Biochemist: The target is YtrA, a helix-turn-helix transcriptional repressor from Eubacteriales. Its sequence: MPYHFNDTQPIYLQIIRLIKLNIVSGRWLPGERAPAVRELAVQYGVNPNTVQRSLSELEREGLMYSERTSGRFITKDAKQIQTVRDQMAQEYILQFVKNMLELGYHPQQIVTILEEEVEKSHEQ

The starting minibinder: DLFSFFGFAGNEDEQELLIDKIREFARRARDYFEKNGKSMSEEEQEAVLYQFAEDLAQSLMEAFKAAENQ

Computed backbone of the complex, before any changes:
């Protein structure tokens, strides 16, 4: 089933996020060969040029590297993978706090809601 | 749930990577507000939340750098 991308952000940025999730979760392992551009384009239901743009950006960020005749590979740099994981978590938390404050929640209420939701997730 | 609220589409393993960070943020903020919150304006409390959220990635990155670089 093709992915459903939202309309509020460019598709190539959404692809970058999906691939970052694969890398930081270990679904795509350090040093492994990444799927080919055509493969990803079929999986995501997007133009191959959009995938190519996303992969080039990931390479520029140090999450992938190219070998001349072998394709693209997932970085072996565990420090970089951890850095990206932490940055993604920070982004989620900052956006959540901003959204809750805009909805009128007080700071201590925001903390209480997070504590409750974290506890629910853990008890499952 | 929390992950649906964030619009997070990852699987259970990906959500676990996020949950530890959220737990640490909430714990630090709760501890700080219990100690200091009665003397803080709402604006000051908001600033603390933003600062703690910004520091999460930075504090872990600083510890990681210290272990590898120094």
């Amino acid at each position: 089933m093709p992915y459903h991308f939202n309309d509020t952000q460019p598709i190539y940025l959404q692809i970058i996020r999906l691939i970052k999730l694969n890398i930081v979760s270990g679904r795509w392992l350090p040093g492994e060969r990444a799927p080919a551009v055509r493969e990803l384009a079929v999986q995501y239901g997007v133009n191959p040029n959009t995938v190519q743009r996303s992969l080039s950006e990931l390479e520029r960020e140090g999450l992938m590297y190219s070998e001349r005749t072998s394709g693209r590979f997932i970085t072996k740099d565990a420090k970089q993978i951890q850095t990206v994981r932490d940055q993604m978590a920070q982004e989620y938390i900052l956006q959540f706090v901003k959204n809750m404050l805009e909805l009128g929640y007080h700071p201590q209420q925001i903390v209480t809601i997070l504590e409750e939701e974290v506890e629910k997730s853990h008890e499952q | 749930d929390l992950f649906s609220f964030f619009g997070f589409a990852g699987n259970e393993d990906e959500q676990e990577l996020l949950i530890d960070k959220i737990r640490e943020f909430a714990r630090r903020a709760r501890d700080y507000f219990e100690k200091n919150g009665k003397s803080m304006s709402e604006e000051e409390q908001e600033a603390v939340l933003y600062q703690f959220a910004e520091d999460l990635a930075q504090s872990l990155m600083e510890a990681f750098k210290a272990a590898e670089n120094q």

Where is the site?

Structural biologist: Mainly along YtrA's C-terminal helices, where hydrophobic residues such as Ile93, Phe96, Val97 and Leu114 lie among charged ones. Every structure and binding outcome here is computed, not measured.

Biochemist: Might the p.Leu17Phe, p.Glu42Leu, p.Leu60Phe candidate be expected to bind more poorly?

Structural biologist: No, binding should be similar. Binder Phe17 keeps target Arg85 but loses Val24 and Ser25, and Leu42 gives up a hydrogen bond to His106. Phe60 newly reaches target Gln82 and Asp86, perhaps compensating. The starting design remains the parent.

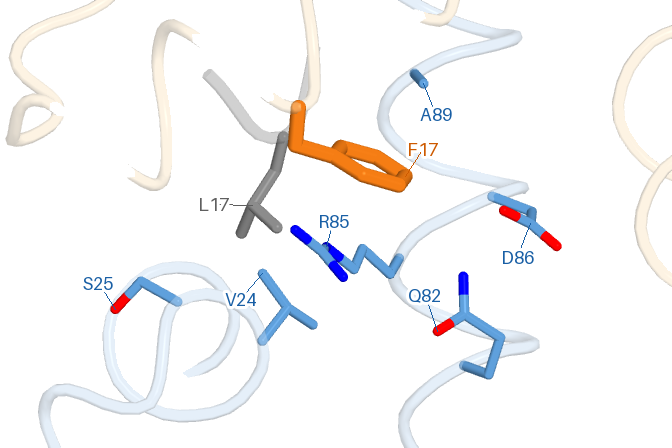
The p.Leu17Phe swap near target Val24, Ser25 and Arg85, with the old side chain gray, the new orange and target residues blue. These views use one predicted model apiece and draw its polar contacts as dashes; some don't hold up in repeat predictions, and the text doesn't count them.

Biochemist: Do p.Phe6Asp, p.Phe8Val and p.Glu42Phe reduce predicted binding?

Structural biologist: Yes, greatly, and no reliable complex emerges. The binder's two original phenylalanines lie against target Phe96 and Tyr92, aromatic surfaces that a charge and a short branch probably cover poorly.

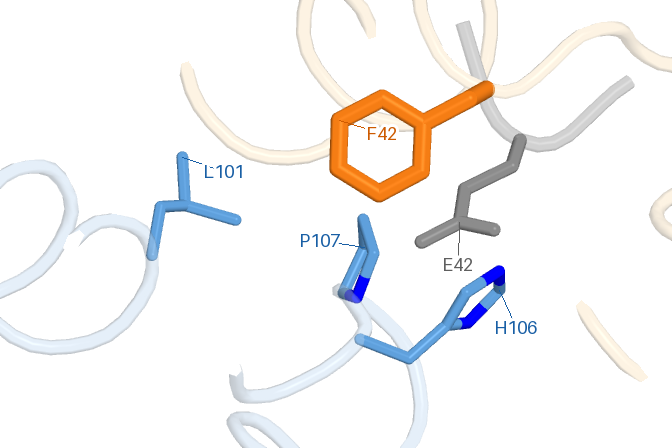
The p.Glu42Phe swap near target Leu101, His106 and Pro107.

Biochemist: Would it bind better or worse after p.Phe6Trp, p.Tyr50Val, p.Ala53Ser and p.Phe64Trp?

Structural biologist: Worse, the prediction suggests. Binder Trp6 adds target Tyr92, but Val50 only grazes Val97 and Leu101, which tyrosine covers. That lost packing may outweigh the gain.

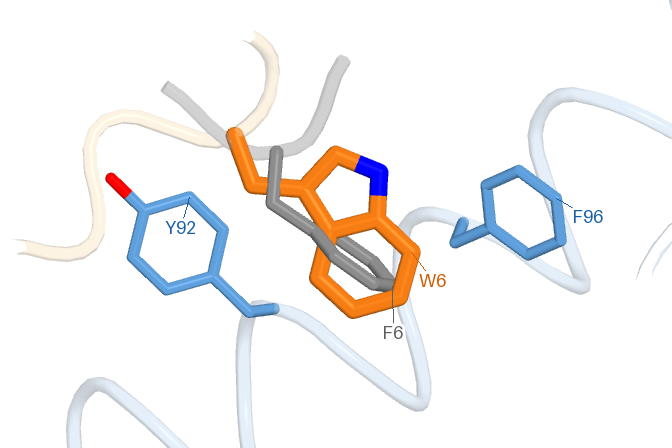
The p.Phe6Trp swap by target Tyr92 and Phe96, with the old binder overlaid on the new pose.

Biochemist: Is it a worse binder than the parent after p.Glu14Asp, p.Ile19Phe, p.Asp55Ala and p.Glu68Lys?

Structural biologist: Yes, predicted to be far worse, with no dependable placement. The parent's Glu14 meets target Leu21, and its Ile19 meets Val118 and Ser121. Shortening one or enlarging the other could spoil the fit.

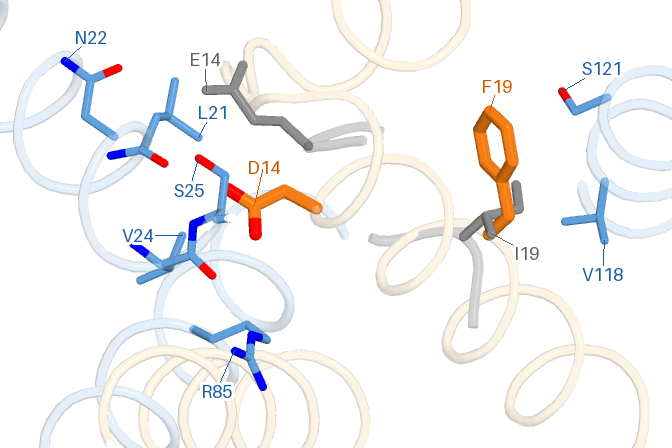
The p.Ile19Phe and p.Glu14Asp swaps, overlaid on the parent's pose near target Leu21, Val118 and Ser121.

Biochemist: Might p.Leu17Gln, p.Arg23Met, p.Phe33Thr and p.Phe64Trp be expected to weaken binding?

Structural biologist: Yes, severely, and the pose is uncertain. Smaller or more polar residues may forfeit the parent's packing of Leu17 on target Val24, and of Phe33 on Pro107 and Val111.

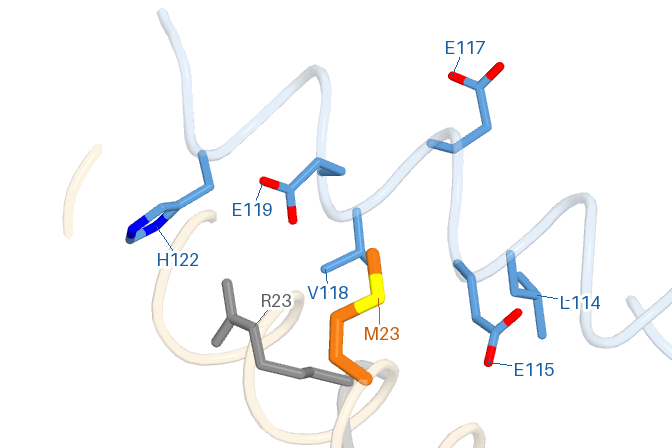
The p.Arg23Met swap, overlaid on the parent's pose near target Glu115, Val118 and Glu119.

Biochemist: Do p.Gln45Tyr, p.Lys65Arg and p.Glu68Ala reduce predicted binding?

Structural biologist: Yes, sharply. Binder Tyr45 rests against target His106, Pro107 and Gln108 without glutamine's hydrogen bond to Gln108. The binder also shifts, trading contacts elsewhere, so the cause is unclear.

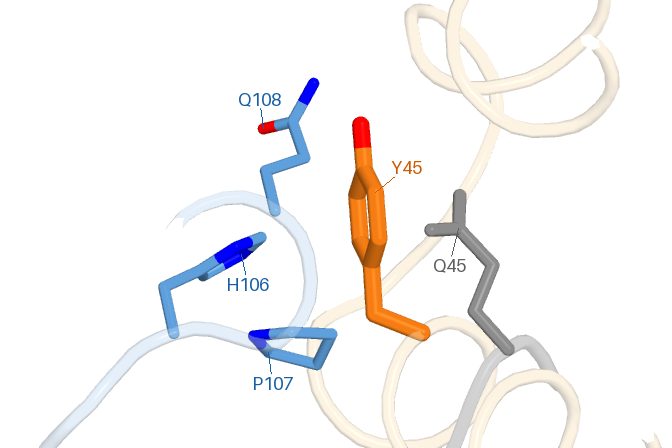
The p.Gln45Tyr swap near target His106, Pro107 and Gln108.

Biochemist: Better or worse after p.Asp1Ser, p.Leu49Phe and p.Leu56Phe?

Structural biologist: Better, as modelled, so this becomes the parent. Binder Phe49 keeps target Val97, Pro107 and Ile110 and adds Val111, while Phe56 settles on Ile93, which leucine only brushes. Larger rings plausibly fill this hydrophobic surface better, though the pose also shifts, bringing binder Phe5 onto target Leu114.

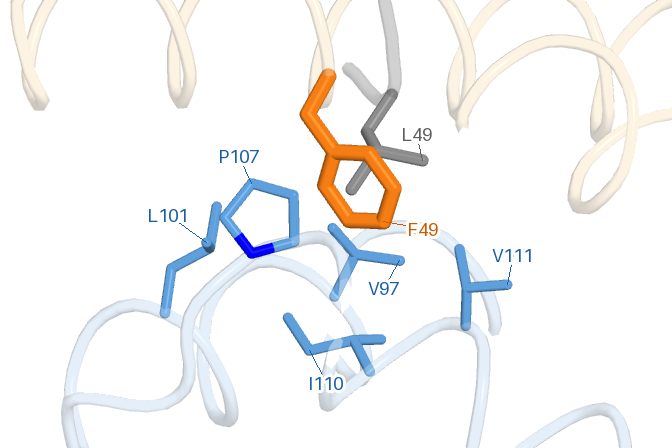
The p.Leu49Phe swap among target Val97, Pro107, Ile110 and Val111.

Biochemist: Is it worse than this parent after p.Phe5Trp, p.Phe25Tyr, p.Glu46Lys and p.Glu68Leu?

Structural biologist: Yes, far worse in prediction, with no convincing arrangement. The parent's Phe5 and Phe25 both touch target Leu114, where extra bulk or a hydroxyl may be hard to bury.

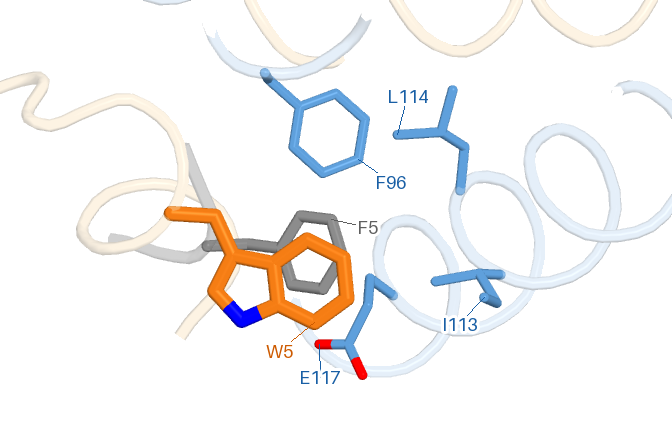
The p.Phe5Trp swap near target Phe96, Ile113, Leu114 and Glu117.

Biochemist: Might the p.Phe8Tyr, p.Glu46Arg, p.Asn69Val candidate be expected to bind more poorly?

Structural biologist: Yes, much more poorly. Binder residue 8 leaves target Ala89, Tyr92 and Ile93 for Arg85, perhaps because its hydroxyl suits that nonpolar patch badly. Binder Phe5 loses contacts too, while Arg46 still meets target Leu101.

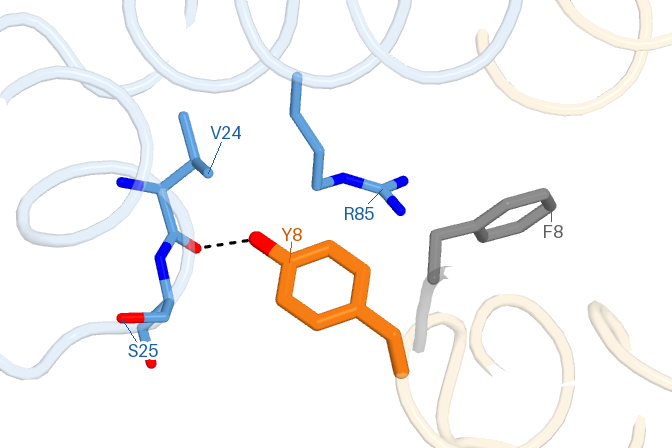
The p.Phe8Tyr swap near target Val24, Ser25 and Arg85, with the old binder overlaid on the new pose.

Biochemist: Do p.Gly7Glu, p.Phe8Leu, p.Gln15Arg and p.Glu68Ala reduce predicted binding?

Structural biologist: No, they increase it, giving a new parent. Binder Leu8 keeps phenylalanine's partners, adding target Met88 and a backbone hydrogen bond with Arg85. Glu7 reaches target Leu21, Arg15 hydrogen-bonds to Ser121, and binder Phe3 moves onto Phe96 and Leu114. The N-terminal segment seems better seated, but no swap can be credited alone.

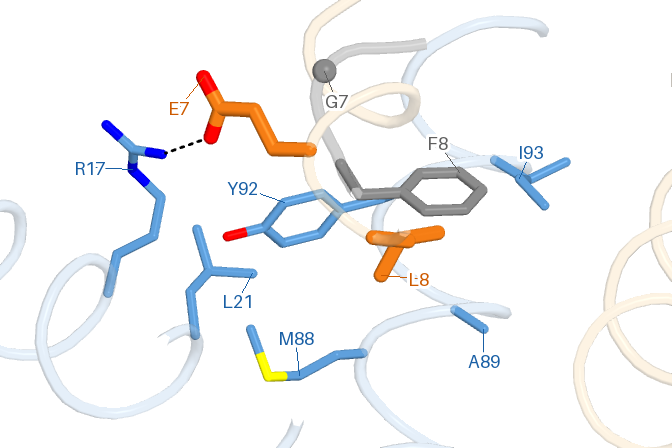
The p.Phe8Leu and p.Gly7Glu swaps near target Leu21, Met88, Tyr92 and Ile93.

Biochemist: Would it bind better or worse after p.Phe49Leu, p.Glu54Lys and p.Met61Leu?

Structural biologist: Far worse, by prediction. Binder Leu49 loses target Val111, Lys54 lacks the backbone hydrogen bond with Gln90, and Phe3 leaves Phe96 and Leu114. Binder Leu61 keeps methionine's partners, making it a less obvious cause.

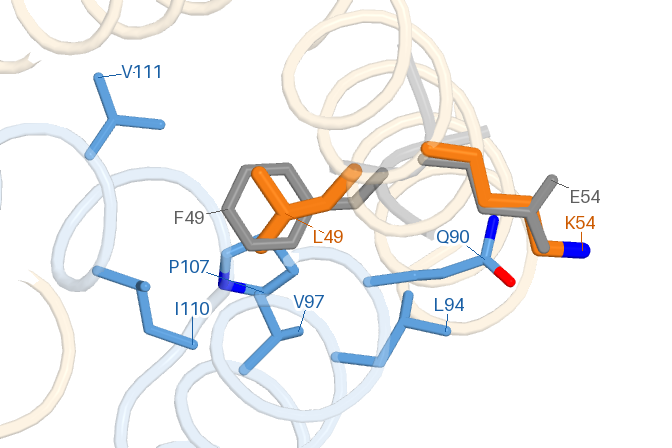
The p.Phe49Leu and p.Glu54Lys swaps near target Gln90, Leu94, Val97 and Val111.

Biochemist: Is it worse than the parent after p.Glu14Tyr, p.Ile19Met, p.Phe49Trp and p.Tyr50Leu?

Structural biologist: Yes, it should bind far worse, and no trustworthy pose appears. Tyrosine cannot reproduce binder Glu14's salt bridge with target Arg85, and tryptophan may overfill the space Phe49 occupies.

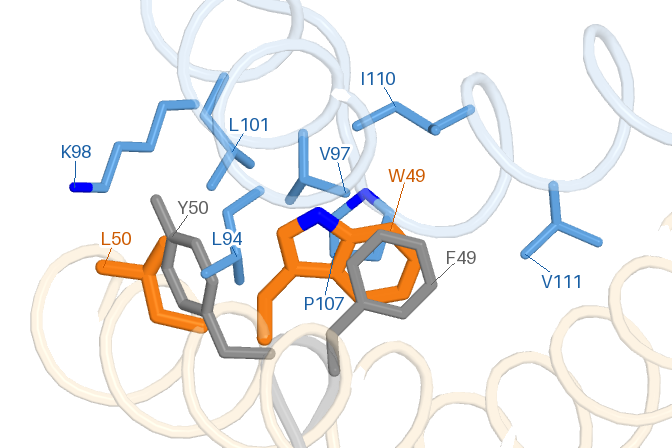
The p.Phe49Trp and p.Tyr50Leu swaps near target Val97, Leu101, Pro107 and Ile110.

Biochemist: Might p.Phe3His, p.Gln45Tyr and p.Ala53Trp be expected to weaken binding?

Structural biologist: Yes, greatly. Binder Trp53 gains extensive packing from target Ile93 to Leu114, and Tyr45 hydrogen-bonds to Gln108. But the more polar His3 holds none of phenylalanine's partners, including Phe96 and Leu114. Added contacts may simply displace better ones.

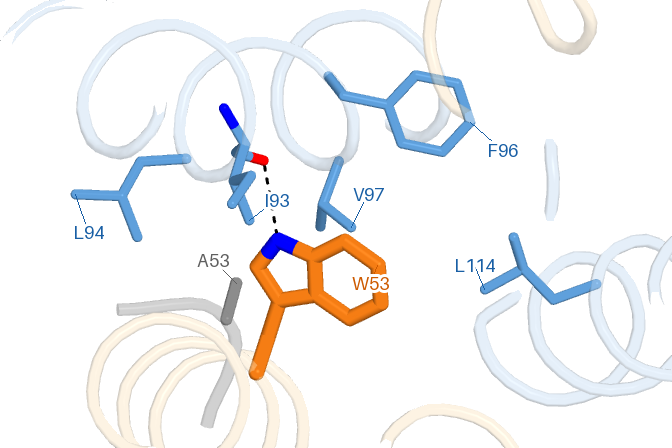
The p.Ala53Trp swap among target Ile93, Phe96, Val97 and Leu114.

Biochemist: Do p.Glu7Gly, p.Phe49Leu, p.Ala67Met and p.Ala68Glu reduce predicted binding?

Structural biologist: Yes, they do. Binder Gly7 trades packing on target Leu21 for a backbone hydrogen bond with Arg27. Again Leu49 misses target Val111 and Phe3 loses its hold, which supports phenylalanine at 49 without isolating it.

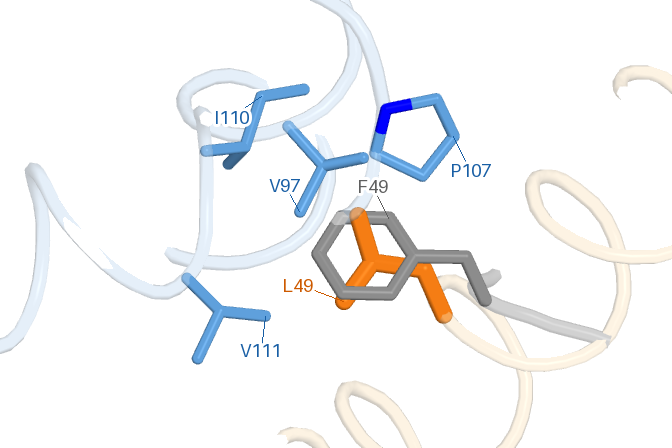
The p.Phe49Leu swap near target Val97, Pro107, Ile110 and Val111.

Biochemist: Better or worse after p.Leu8Ile, p.Ala29Ser, p.Arg30His and p.Glu46Gln?

Structural biologist: Neither, it should be similar, so the parent stays. Binder Ile8 loses target Met88 and Ile93 but keeps Ala89 and Tyr92. His30 replaces arginine's salt bridge to target Glu115 with a hydrogen bond and adds packing on Val111, possibly balancing the losses.

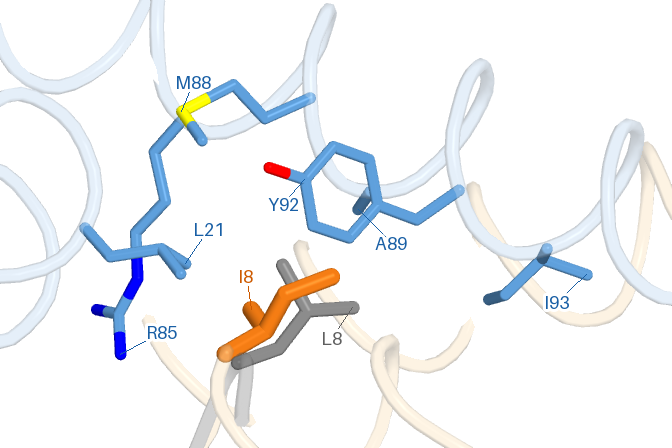
The p.Leu8Ile swap near target Met88, Ala89, Tyr92 and Ile93.

Biochemist: Is it worse than the parent after p.Phe5Leu, p.Glu54Leu and p.Phe56Leu?

Structural biologist: Yes, weaker binding is predicted. The smaller binder Leu5 no longer reaches target Phe96 or Leu114, and Phe3 leaves both, plausibly undercovering that patch. Leu54 loses the bond with target Gln90, while Leu56 still touches Ile93.

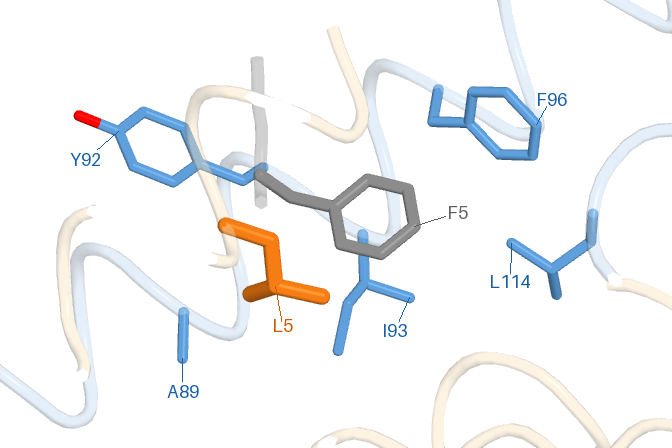
The p.Phe5Leu swap near target Tyr92, Ile93, Phe96 and Leu114.

Biochemist: Might the p.Glu46Leu, p.Glu54Ile, p.Ala57Glu candidate be expected to bind more poorly?

Structural biologist: Yes, poorer binding is expected. Binder Glu57 brings a negative charge close to target Asp86, probably causing repulsion, and loses alanine's contact with Ile93. Ile54 lets go of target Gln90 and Leu94.

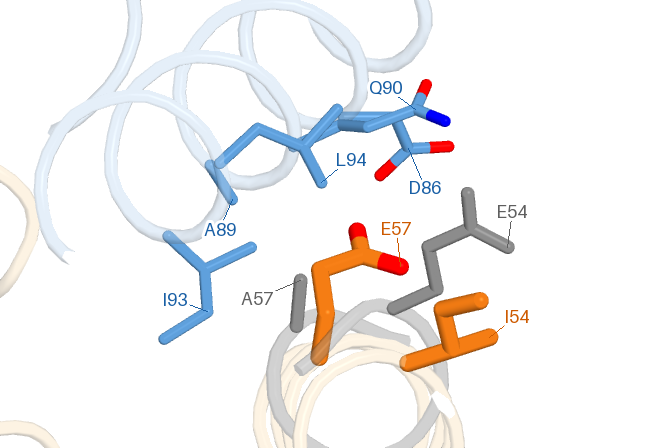
The p.Ala57Glu and p.Glu54Ile swaps near target Asp86, Gln90 and Leu94.

Biochemist: Which design is best overall?

Structural biologist: The one carrying p.Asp1Ser, p.Gly7Glu, p.Phe8Leu, p.Gln15Arg, p.Leu49Phe, p.Leu56Phe and p.Glu68Ala, predicted to bind far better than the start, with a confidently modelled interface. Its sequence: SLFSFFELAGNEDERELLIDKIREFARRARDYFEKNGKSMSEEEQEAVFYQFAEDFAQSLMEAFKAAANQ

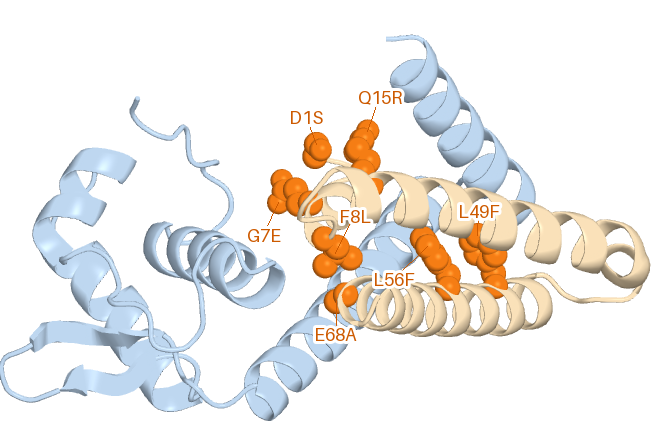
The final complex, with the target pale blue, the binder pale orange and side chains differing from the start as orange spheres.

Biochemist: What does this target want from a binder?

Structural biologist: The predictions favor well-fitted hydrophobic side chains: phenylalanines at binder positions 3 and 5 over target Phe96 and Leu114, leucine or isoleucine at 8 against Tyr92, Phe49 between Val97 and Val111, Tyr50 on Leu101, and Phe56 on Ile93. Around these, they favor polar partners: binder Glu14 for target Arg85, Arg15 for Ser121, arginine or histidine at 30 for Glu115, and Glu54 by Gln90.

They argue against polar groups at binder positions 3 and 8, tryptophan at 5, 49 or 53, tyrosine at 45, and an acid at 57 beside target Asp86. Since the swaps always come in groups, each preference remains an inference.